Target, a lytic transglycosylase from Oceanospirillaceae: MLHQTLFTVLITACLSVQADPLASTMADEYQTLINHEEYSRAAHLADQMTLMEPDSERARFYLLYACKKAGEPIPDGITLKWPTNESSAYYDQLAADFGLQTH

Starting design, a 92-residue minibinder: MSKKRELLRQLLKRNKKLAFFIIAIQIIDLRLSSGRHRGADDDADDDDNDDHDDEYQELKKAKKIIIKELEKAIEEADDDTKELVREVLRED

Here is the predicted structure of the unmutated complex.
């Protein structure tokens, strides 16, 4: 992997109009926000990830996870296949299936 | 569905470049507002390291560049798309 800063990746993705590098950058930033327990900001970012990738189960799960951890409602119009009233441990285990590191 | 979310969805369909610039600005703003990552922490640099300031300044430079490119792309867009961008930015 090239050692690119957030600055370089964002500029390049926007100028070339490449959705994949932008989405990958969003996922990396989401993980950083989760690591620092900034769940409300992670939810905001995940909401935009669902716009970028409407068919992505990972984006939808990221939104569910961050909203649950933040104690915030999930935005209307987001179809989920996971229960929304489970323990935190349930979502932490499920997060591993999507490559999300939790504690 | 929130009004901003729907407006941004419409913009993504009309002009991906404009939507990507707006999303990138939001990502930068998320990083800039994080106390743990930006060097506004008075006690973070007991070792005389000011990496926080350098990264903060680099992100501010990136935001300025993206805003300039956004402004150029808006001027090139048709009138309907310009209005949509104005509505998206109004919801920020």
């Amino acid at each position: 992997m090239l050692h690119q800063t957030l600055f370089t990746v964002l500029i390049t993705a926007c100028l070339s109009v490449q959705a994949d590098p932008l989405a990958s950058t969003m996922a990396d930033e989401y993980q950083t926000l989760i690591n620092h327990e900034e769940y409300s900001r992670a939810a905001h970012l995940a909401d935009q990830m669902t716009l970028m990738e409407p068919d992505s189960e990972r984006a939808r799960f990221y939104l569910l996870y961050a909203c649950k951890k933040a104690g915030e409602p999930i935005p209307d119009g987001i179809t989920l296949k996971w229960p929304t009233n489970e323990s935190s441990a349930y979502y932490d285990q499920l997060a591993a299936d999507f490559g999300l590191q939790t504690h | 569905m929130s009004k901003k979310r729907e407006l941004l969805r419409q913009l993504l369909k009309r002009n991906k470049k404009l939507a990507f610039f707006i999303i990138a600005i939001q990502i930068i703003d998320l990083r800039l507002s994080s106390g743990r990552h930006r060097g506004a922490d008075d006690d973070a640099d007991d070792d005389d390291n000011d990496d926080h300031d350098d990264e903060y300044q680099e992100l501010k430079k990136a935001k300025k560049i993206i805003i300039k490119e956004l402004e150029k792309a808006i001027e090139e867009a048709d009138d309907d798309t310009k209005e949509l961008v104005r509505e998206v930015l109004r919801e920020d």

The site is mostly helical, with hydrophobic target residues such as Phe7, Leu10, Met26 and Leu51 alongside the target's charged Glu29, Arg41 and Asp47. All structures and shifts in binding described here are computed predictions, not experimental observations.

Residues belong to the binder unless marked as the target's. Each variant is made from the current lead, initially the starting design, and its changes carry forward only if it becomes the lead.

## Variant 1

Q: In which direction do Phe21Trp and Arg36Lys push predicted binding?

A: Nowhere; it stays about level. On helix 2, Phe21 touches target Cys14, and the larger tryptophan also reaches target Ile11 and Leu15. However, helix 3 loses contacts with those same two residues, and Lys36 gives up arginine's contact with target His36, so gains and losses may cancel.

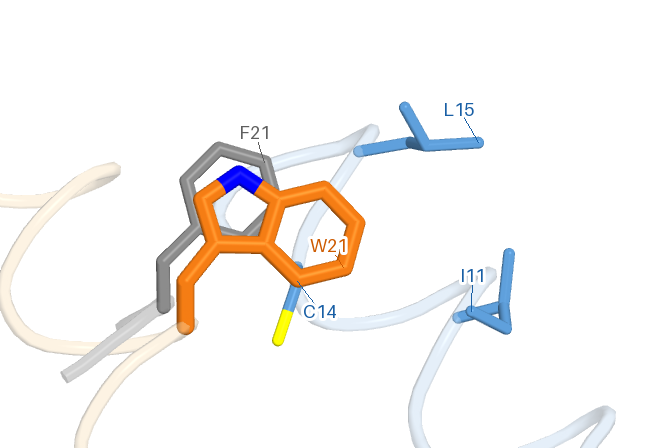
Phe21Trp beside target Ile11, Cys14 and Leu15, with the old side chain gray, the new one orange and target residues blue. Dashes in these pictures mark polar contacts in a single prediction; a bond that most other predictions lack is treated as absent in the text.

## Variant 2

Q: Is the target predicted to be bound less tightly after Ser33Phe?

A: No, about equally tightly. Ser33, on helix 2, hydrogen-bonds to target Arg41, whereas phenylalanine rests against it, apparently an even trade.

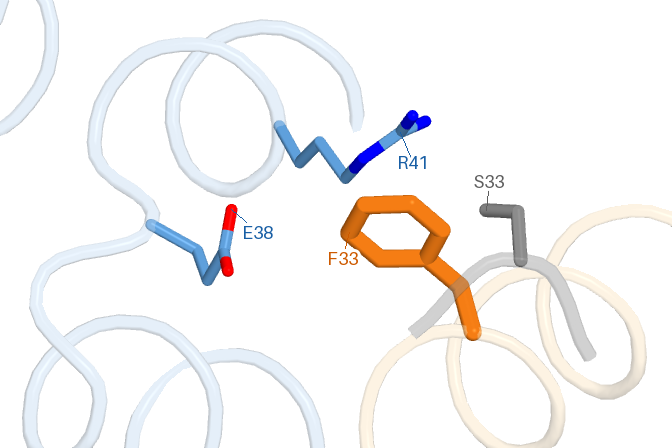
Ser33Phe with target Glu38 and Arg41.

## Variant 3

Q: Is the Phe20Tyr, Gln26Met variant a stronger or weaker predicted binder than the current lead?

A: Neither, about on par. Tyrosine keeps most of the ring's neighbors, including target Val17, Leu22 and Met52. Farther along helix 2, methionine replaces a hydrogen bond to target Gln48 with packing.

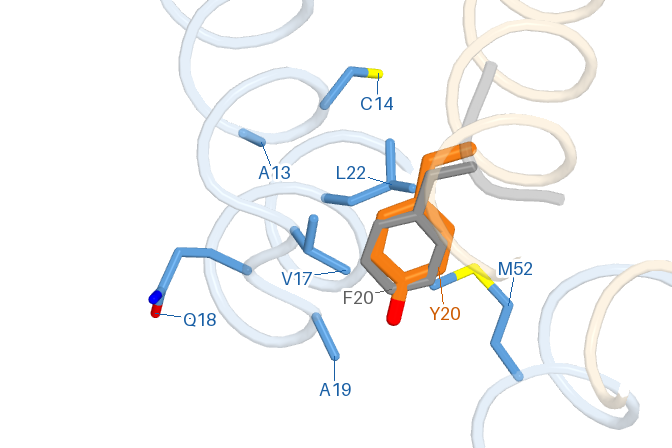
Phe20Tyr among target Val17, Leu22 and Met52.

## Variant 4

Q: Pick the word for modelled binding with Ile27Leu and Ala62Gln: stronger or weaker?

A: Much stronger, and this variant becomes the current lead. In the middle of helix 2, Leu27 keeps isoleucine's contacts with target Leu10 and Met26 and adds target Glu29 and Leu45. On helix 3, Gln62 meets target Phe7, as alanine does. Leucine branches farther from the backbone and may fit better, but neither change is tested alone.

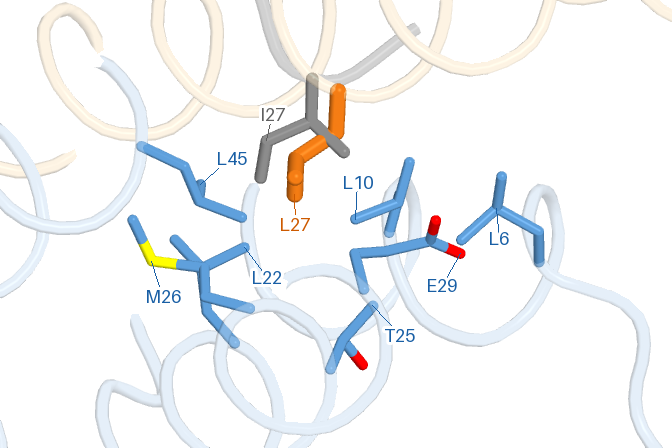
Ile27Leu among target Leu10, Met26, Glu29 and Leu45.

## Variant 5

Q: Which way do Leu12Ile and Arg31Lys move computed binding?

A: It stays roughly put. Ile12 on helix 1 still touches target Leu51, while Lys31 on helix 2 preserves the contact with target Leu6 and the salt bridge to target Glu29. Both changes conserve the local chemistry.

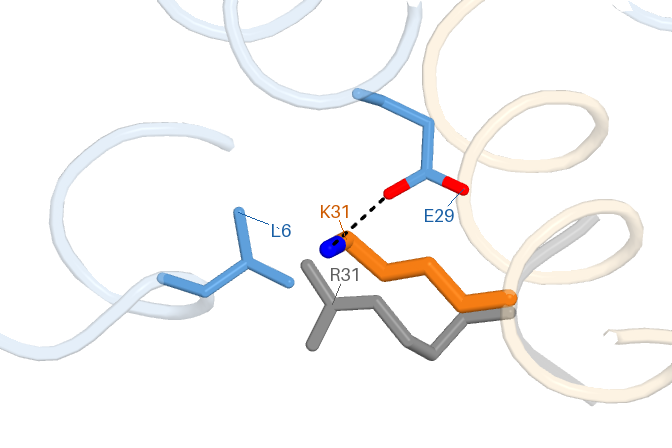
Arg31Lys with target Leu6 and Glu29.

## Variant 6

Q: Should we expect a looser hold on the target after Phe21Leu?

A: Yes, a looser one. In the lead, Phe21 spans target Cys14 and Leu15, but leucine reaches only the former, and Lys17 and Ile28 also lose contacts. Since tryptophan is tolerated in variant 1, this position seems to prefer a broad aromatic ring.

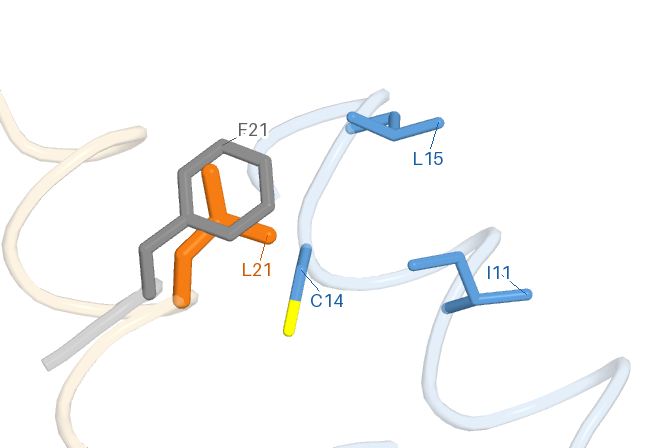
Phe21Leu beside target Ile11, Cys14 and Leu15.

## Variant 7

Q: Does Arg9Ile make a stronger or weaker predicted binder than the current lead?

A: Weaker. Both side chains lie against target Leu51 from helix 1, so the contacts do not explain the decline.

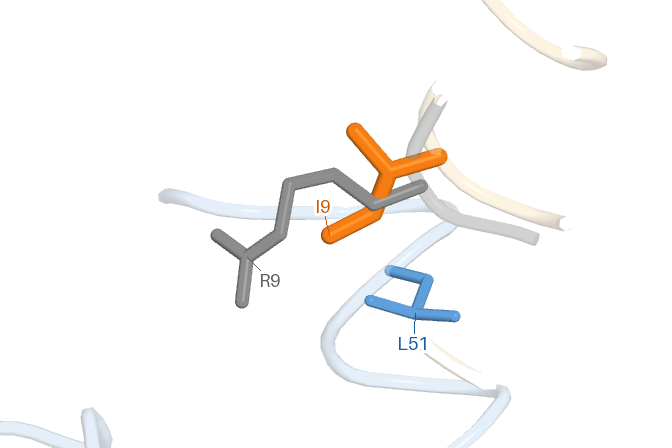
Arg9Ile next to target Leu51.

## Variant 8

Q: Which word fits computed binding after Ile65Val and Glu69Arg: stronger or weaker?

A: Weaker. On helix 3, the smaller Val65 still meets target Phe7, but Arg69 only grazes target Ile11, against which glutamate packs. Leu27 also loses target Leu10. Thinner coverage of this hydrophobic stretch may be responsible, through either change.

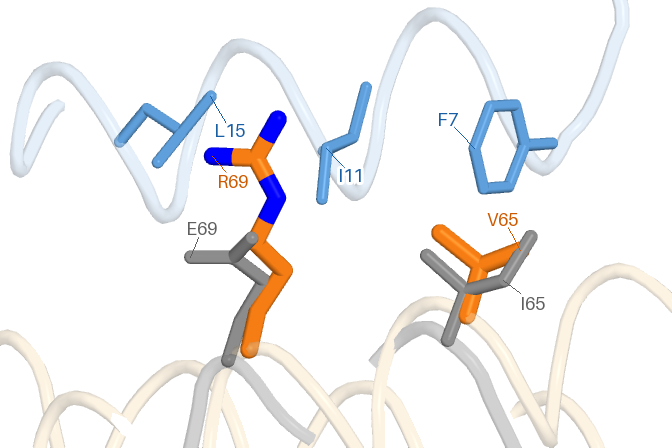
Ile65Val and Glu69Arg with target Phe7, Ile11 and Leu15.

## Variant 9

Q: In which direction do Phe21Leu and Leu27Glu push predicted binding?

A: Sharply downward. Leu21 again loses target Leu15. Glu27 drops leucine's contacts with target Leu10 and Leu45 and brings a negative charge close to target Glu29. The decline exceeds that of Phe21Leu alone, suggesting an added cost from repulsion and lost packing at position 27.

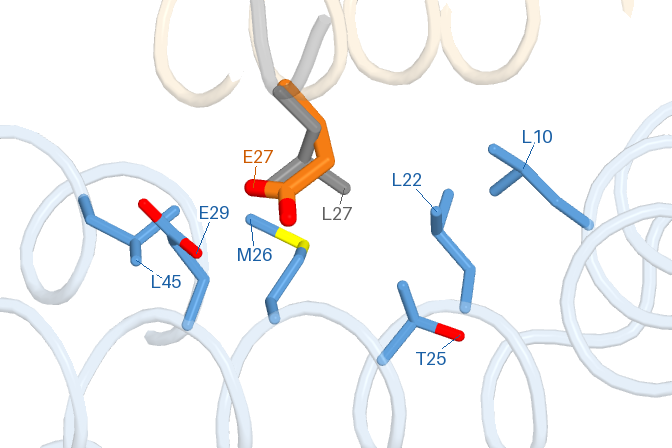
Leu27Glu among target Leu10, Met26, Glu29 and Leu45.

## Variant 10

Q: Is the target expected to be bound less tightly after Met1Ile and Lys17Glu?

A: Yes, less tightly. At the N-terminus, Ile1 keeps target Pro75 and adds target Asp47. On helix 2, Lys17 lies along target Leu15 and Val17, which glutamate merely brushes. Lysine's longer hydrocarbon stem probably suits them better, though the pairing leaves the cause uncertain.

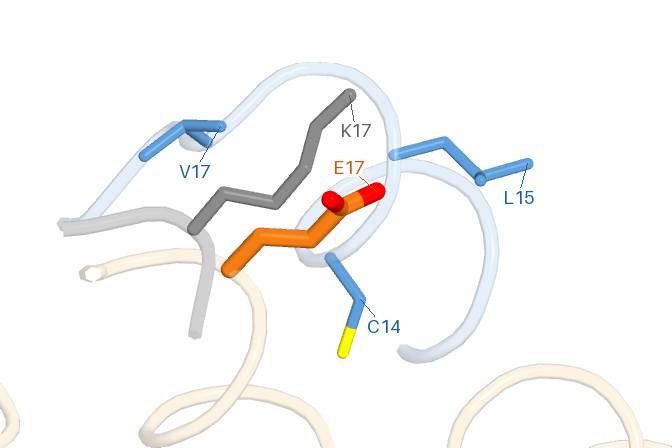
Lys17Glu beside target Cys14, Leu15 and Val17.

## Variant 11

Q: Is the Met1Leu variant modelled as a stronger or weaker binder than the current lead?

A: Neither; they are about level. Methionine touches target Pro75 while leucine finds no lasting partner, so that contact appears dispensable.

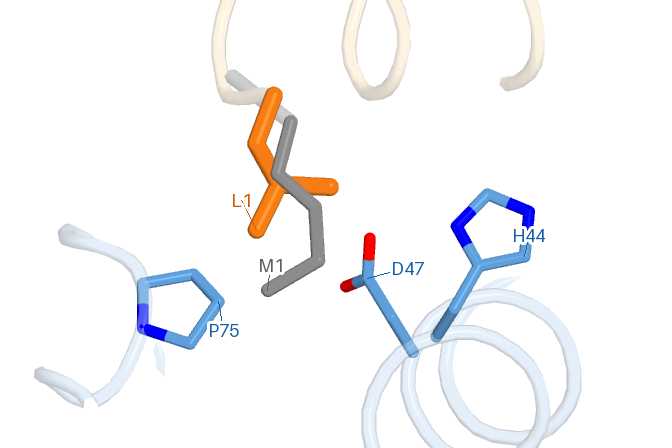
Met1Leu with target His44, Asp47 and Pro75.

## Variant 12

Q: Choose the word for predicted binding after Lys4Phe: stronger or weaker?

A: Stronger, making this the current lead. Lys4 on helix 1 has no consistent contact with the target, whereas phenylalanine settles against target His44. Packing between the rings plausibly extends the interface.

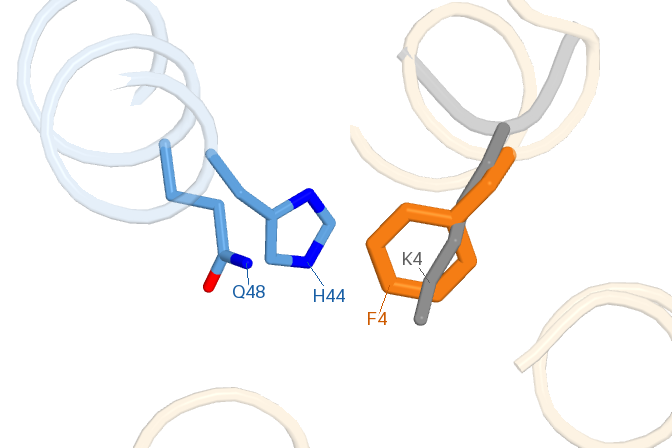
Lys4Phe beside target His44 and Gln48.

## Variant 13

Q: Which way do Arg5Trp and Leu30Arg send computed binding?

A: Steeply downward. On helix 1, Trp5 meets target His44 and Gln48 but forfeits arginine's salt bridge to target Asp47 and hydrogen bond to target Thr50. On helix 2, Arg30 pairs with target Glu29 and Glu38, yet puts positive charge near target Arg41, formerly leucine's packing partner. Leu8 and Leu27 also lose contacts. Either change could drive the decline.

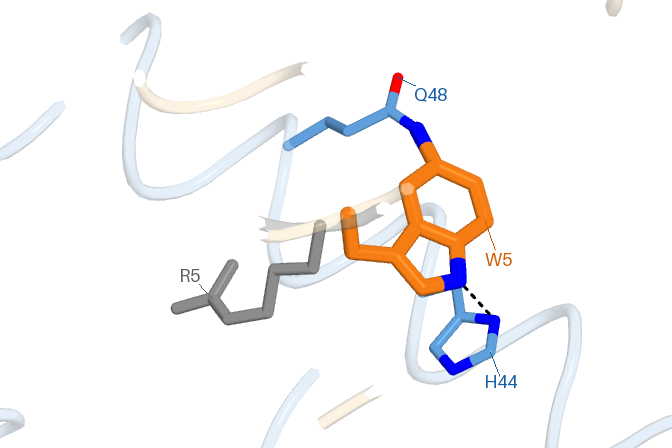
Arg5Trp near target His44 and Gln48, with the old binder laid onto the new pose.

## Variant 14

Q: Do Leu8Met and Arg9Met loosen the predicted hold on the target?

A: No, it is about as tight. On helix 1, Met8 only skims target Gln48 and Leu51, where leucine packs, while Met9 retains target Leu51. Given the result for Arg9Ile, position 9 may prefer a long, flexible side chain.

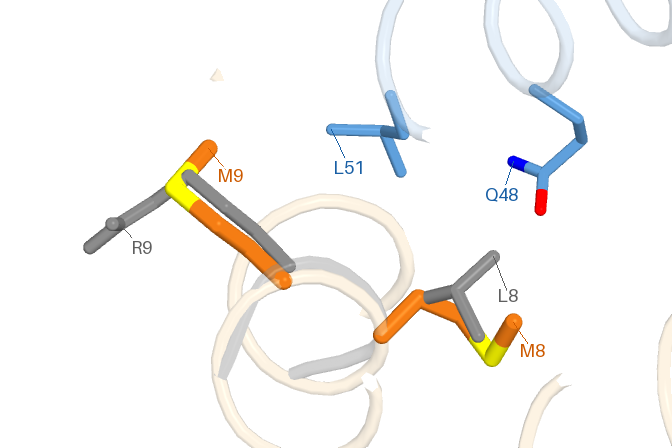
Leu8Met and Arg9Met with target Gln48 and Leu51.

## Variant 15

Q: Is the Met1Trp variant expected to bind more strongly or more weakly than the current lead?

A: More weakly. In this lead, Met1 just brushes target Asp76. Tryptophan lies against target Ala43, His44, Asp47 and Pro75 and hydrogen-bonds to the aspartate. These added contacts leave the decline unexplained.

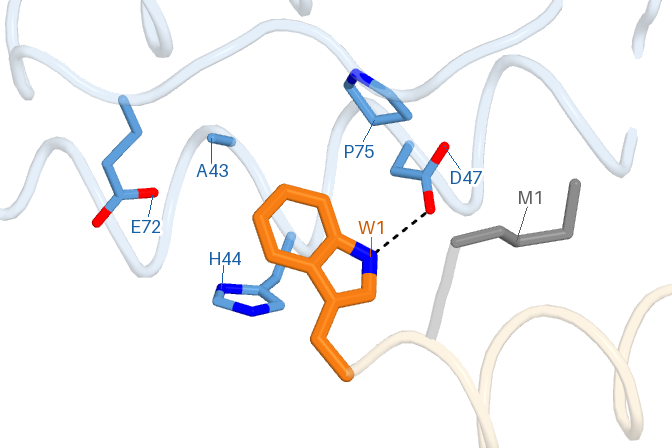
Met1Trp near target Ala43, His44, Asp47 and Pro75, with the old binder overlaid on the new pose.

## Variant 16

Q: Which describes modelled binding with Phe20Leu and Ile23Val: stronger or weaker?

A: Weaker. Both helix 2 side chains shrink, with position 20 losing target Gln18 and position 23 losing target Met52. Together they probably fill this largely hydrophobic patch less completely, though their separate effects are unknown.

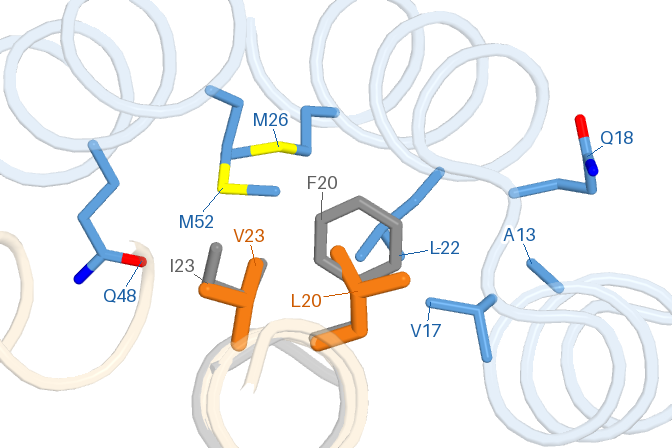
Phe20Leu and Ile23Val among target Gln18, Leu22, Met26 and Met52.

## Variant 17

Q: In which direction do Gln26Asn and Ser33Phe push predicted binding?

A: Upward, and this variant becomes the current lead. The shorter Asn26 loses the hydrogen bond to target Gln48. Phe33 trades serine's hydrogen bond for packing against target Glu38 and Arg41. Elsewhere, Phe4 gains target Gln48 and Arg5 gains target Ile78. Ser33Phe alone is neutral in the starting design, so the gain may depend on Asn26 or on the changes adopted since.

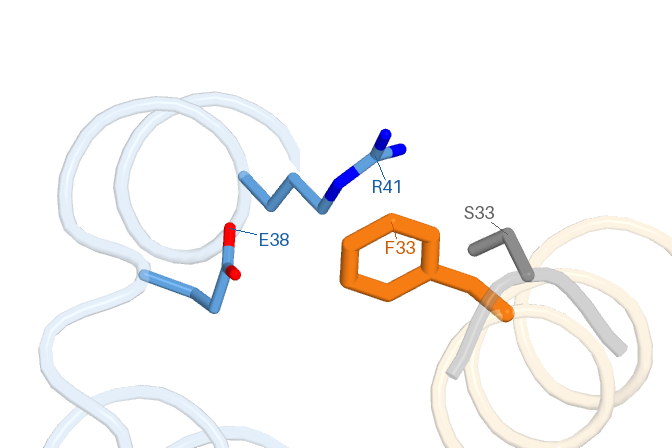
Ser33Phe beside target Glu38 and Arg41.

## Variant 18

Q: Is the target predicted to be bound less tightly after Phe4Asp?

A: Yes, less tightly. The short, charged aspartate abandons the ring's contacts with target His44 and Gln48, and a new hydrogen bond from Asn26 to target Gln48 apparently cannot compensate. This supports the reading of Lys4Phe as a gain in packing.

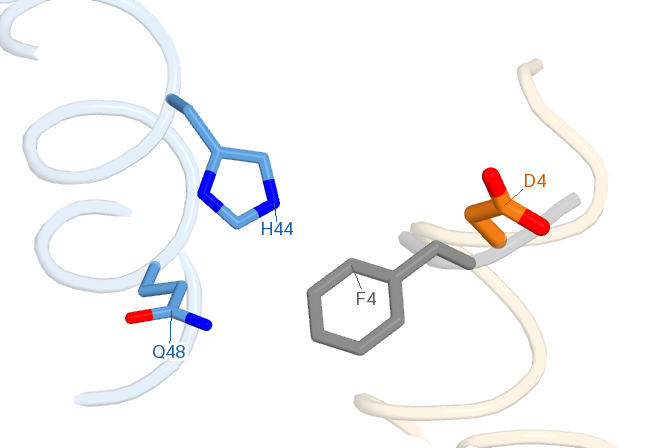
Phe4Asp with target His44 and Gln48.

## What this target wants

The best design is variant 17, which carries Lys4Phe, Gln26Asn, Ile27Leu, Ser33Phe and Ala62Gln and is predicted to bind far better than the start.

Final sequence: MSKFRELLRQLLKRNKKLAFFIIAINLIDLRLFSGRHRGADDDADDDDNDDHDDEYQELKKQKKIIIKELEKAIEEADDDTKELVREVLRED

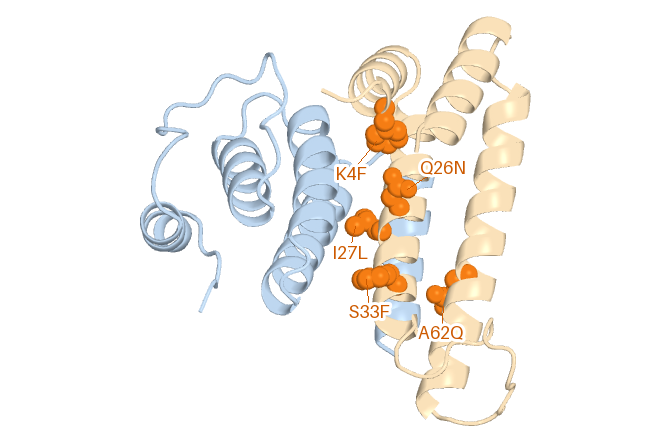
The final complex, with the target pale blue, the binder pale orange and side chains that differ from the start as orange spheres.

The predictions favor a hydrophobic face on helix 2, with aromatic rings at positions 20 and 21, isoleucine at 23 and leucine at 27, covering target Cys14, Leu22, Met26, Leu45 and Met52. Around it, the best design keeps Lys17, Leu30 and a positive charge at 31 facing target Glu29.

On helix 1, they favor phenylalanine at position 4 against target His44, the only gain traced to a single change, with Arg5 retained beside target Asp47. Helix 3 covers target Phe7 and Ile11. Leu27 with Gln62, and Asn26 with Phe33, earn their gains as pairs.

The predictions disfavor tryptophan at position 1, aspartate at 4, isoleucine at 9 and leucine at 21. On the less direct evidence of paired changes, they also argue against glutamate at 17 or 27, shrinking 20 and 23 together, Val65 with Arg69, and Trp5 with Arg30.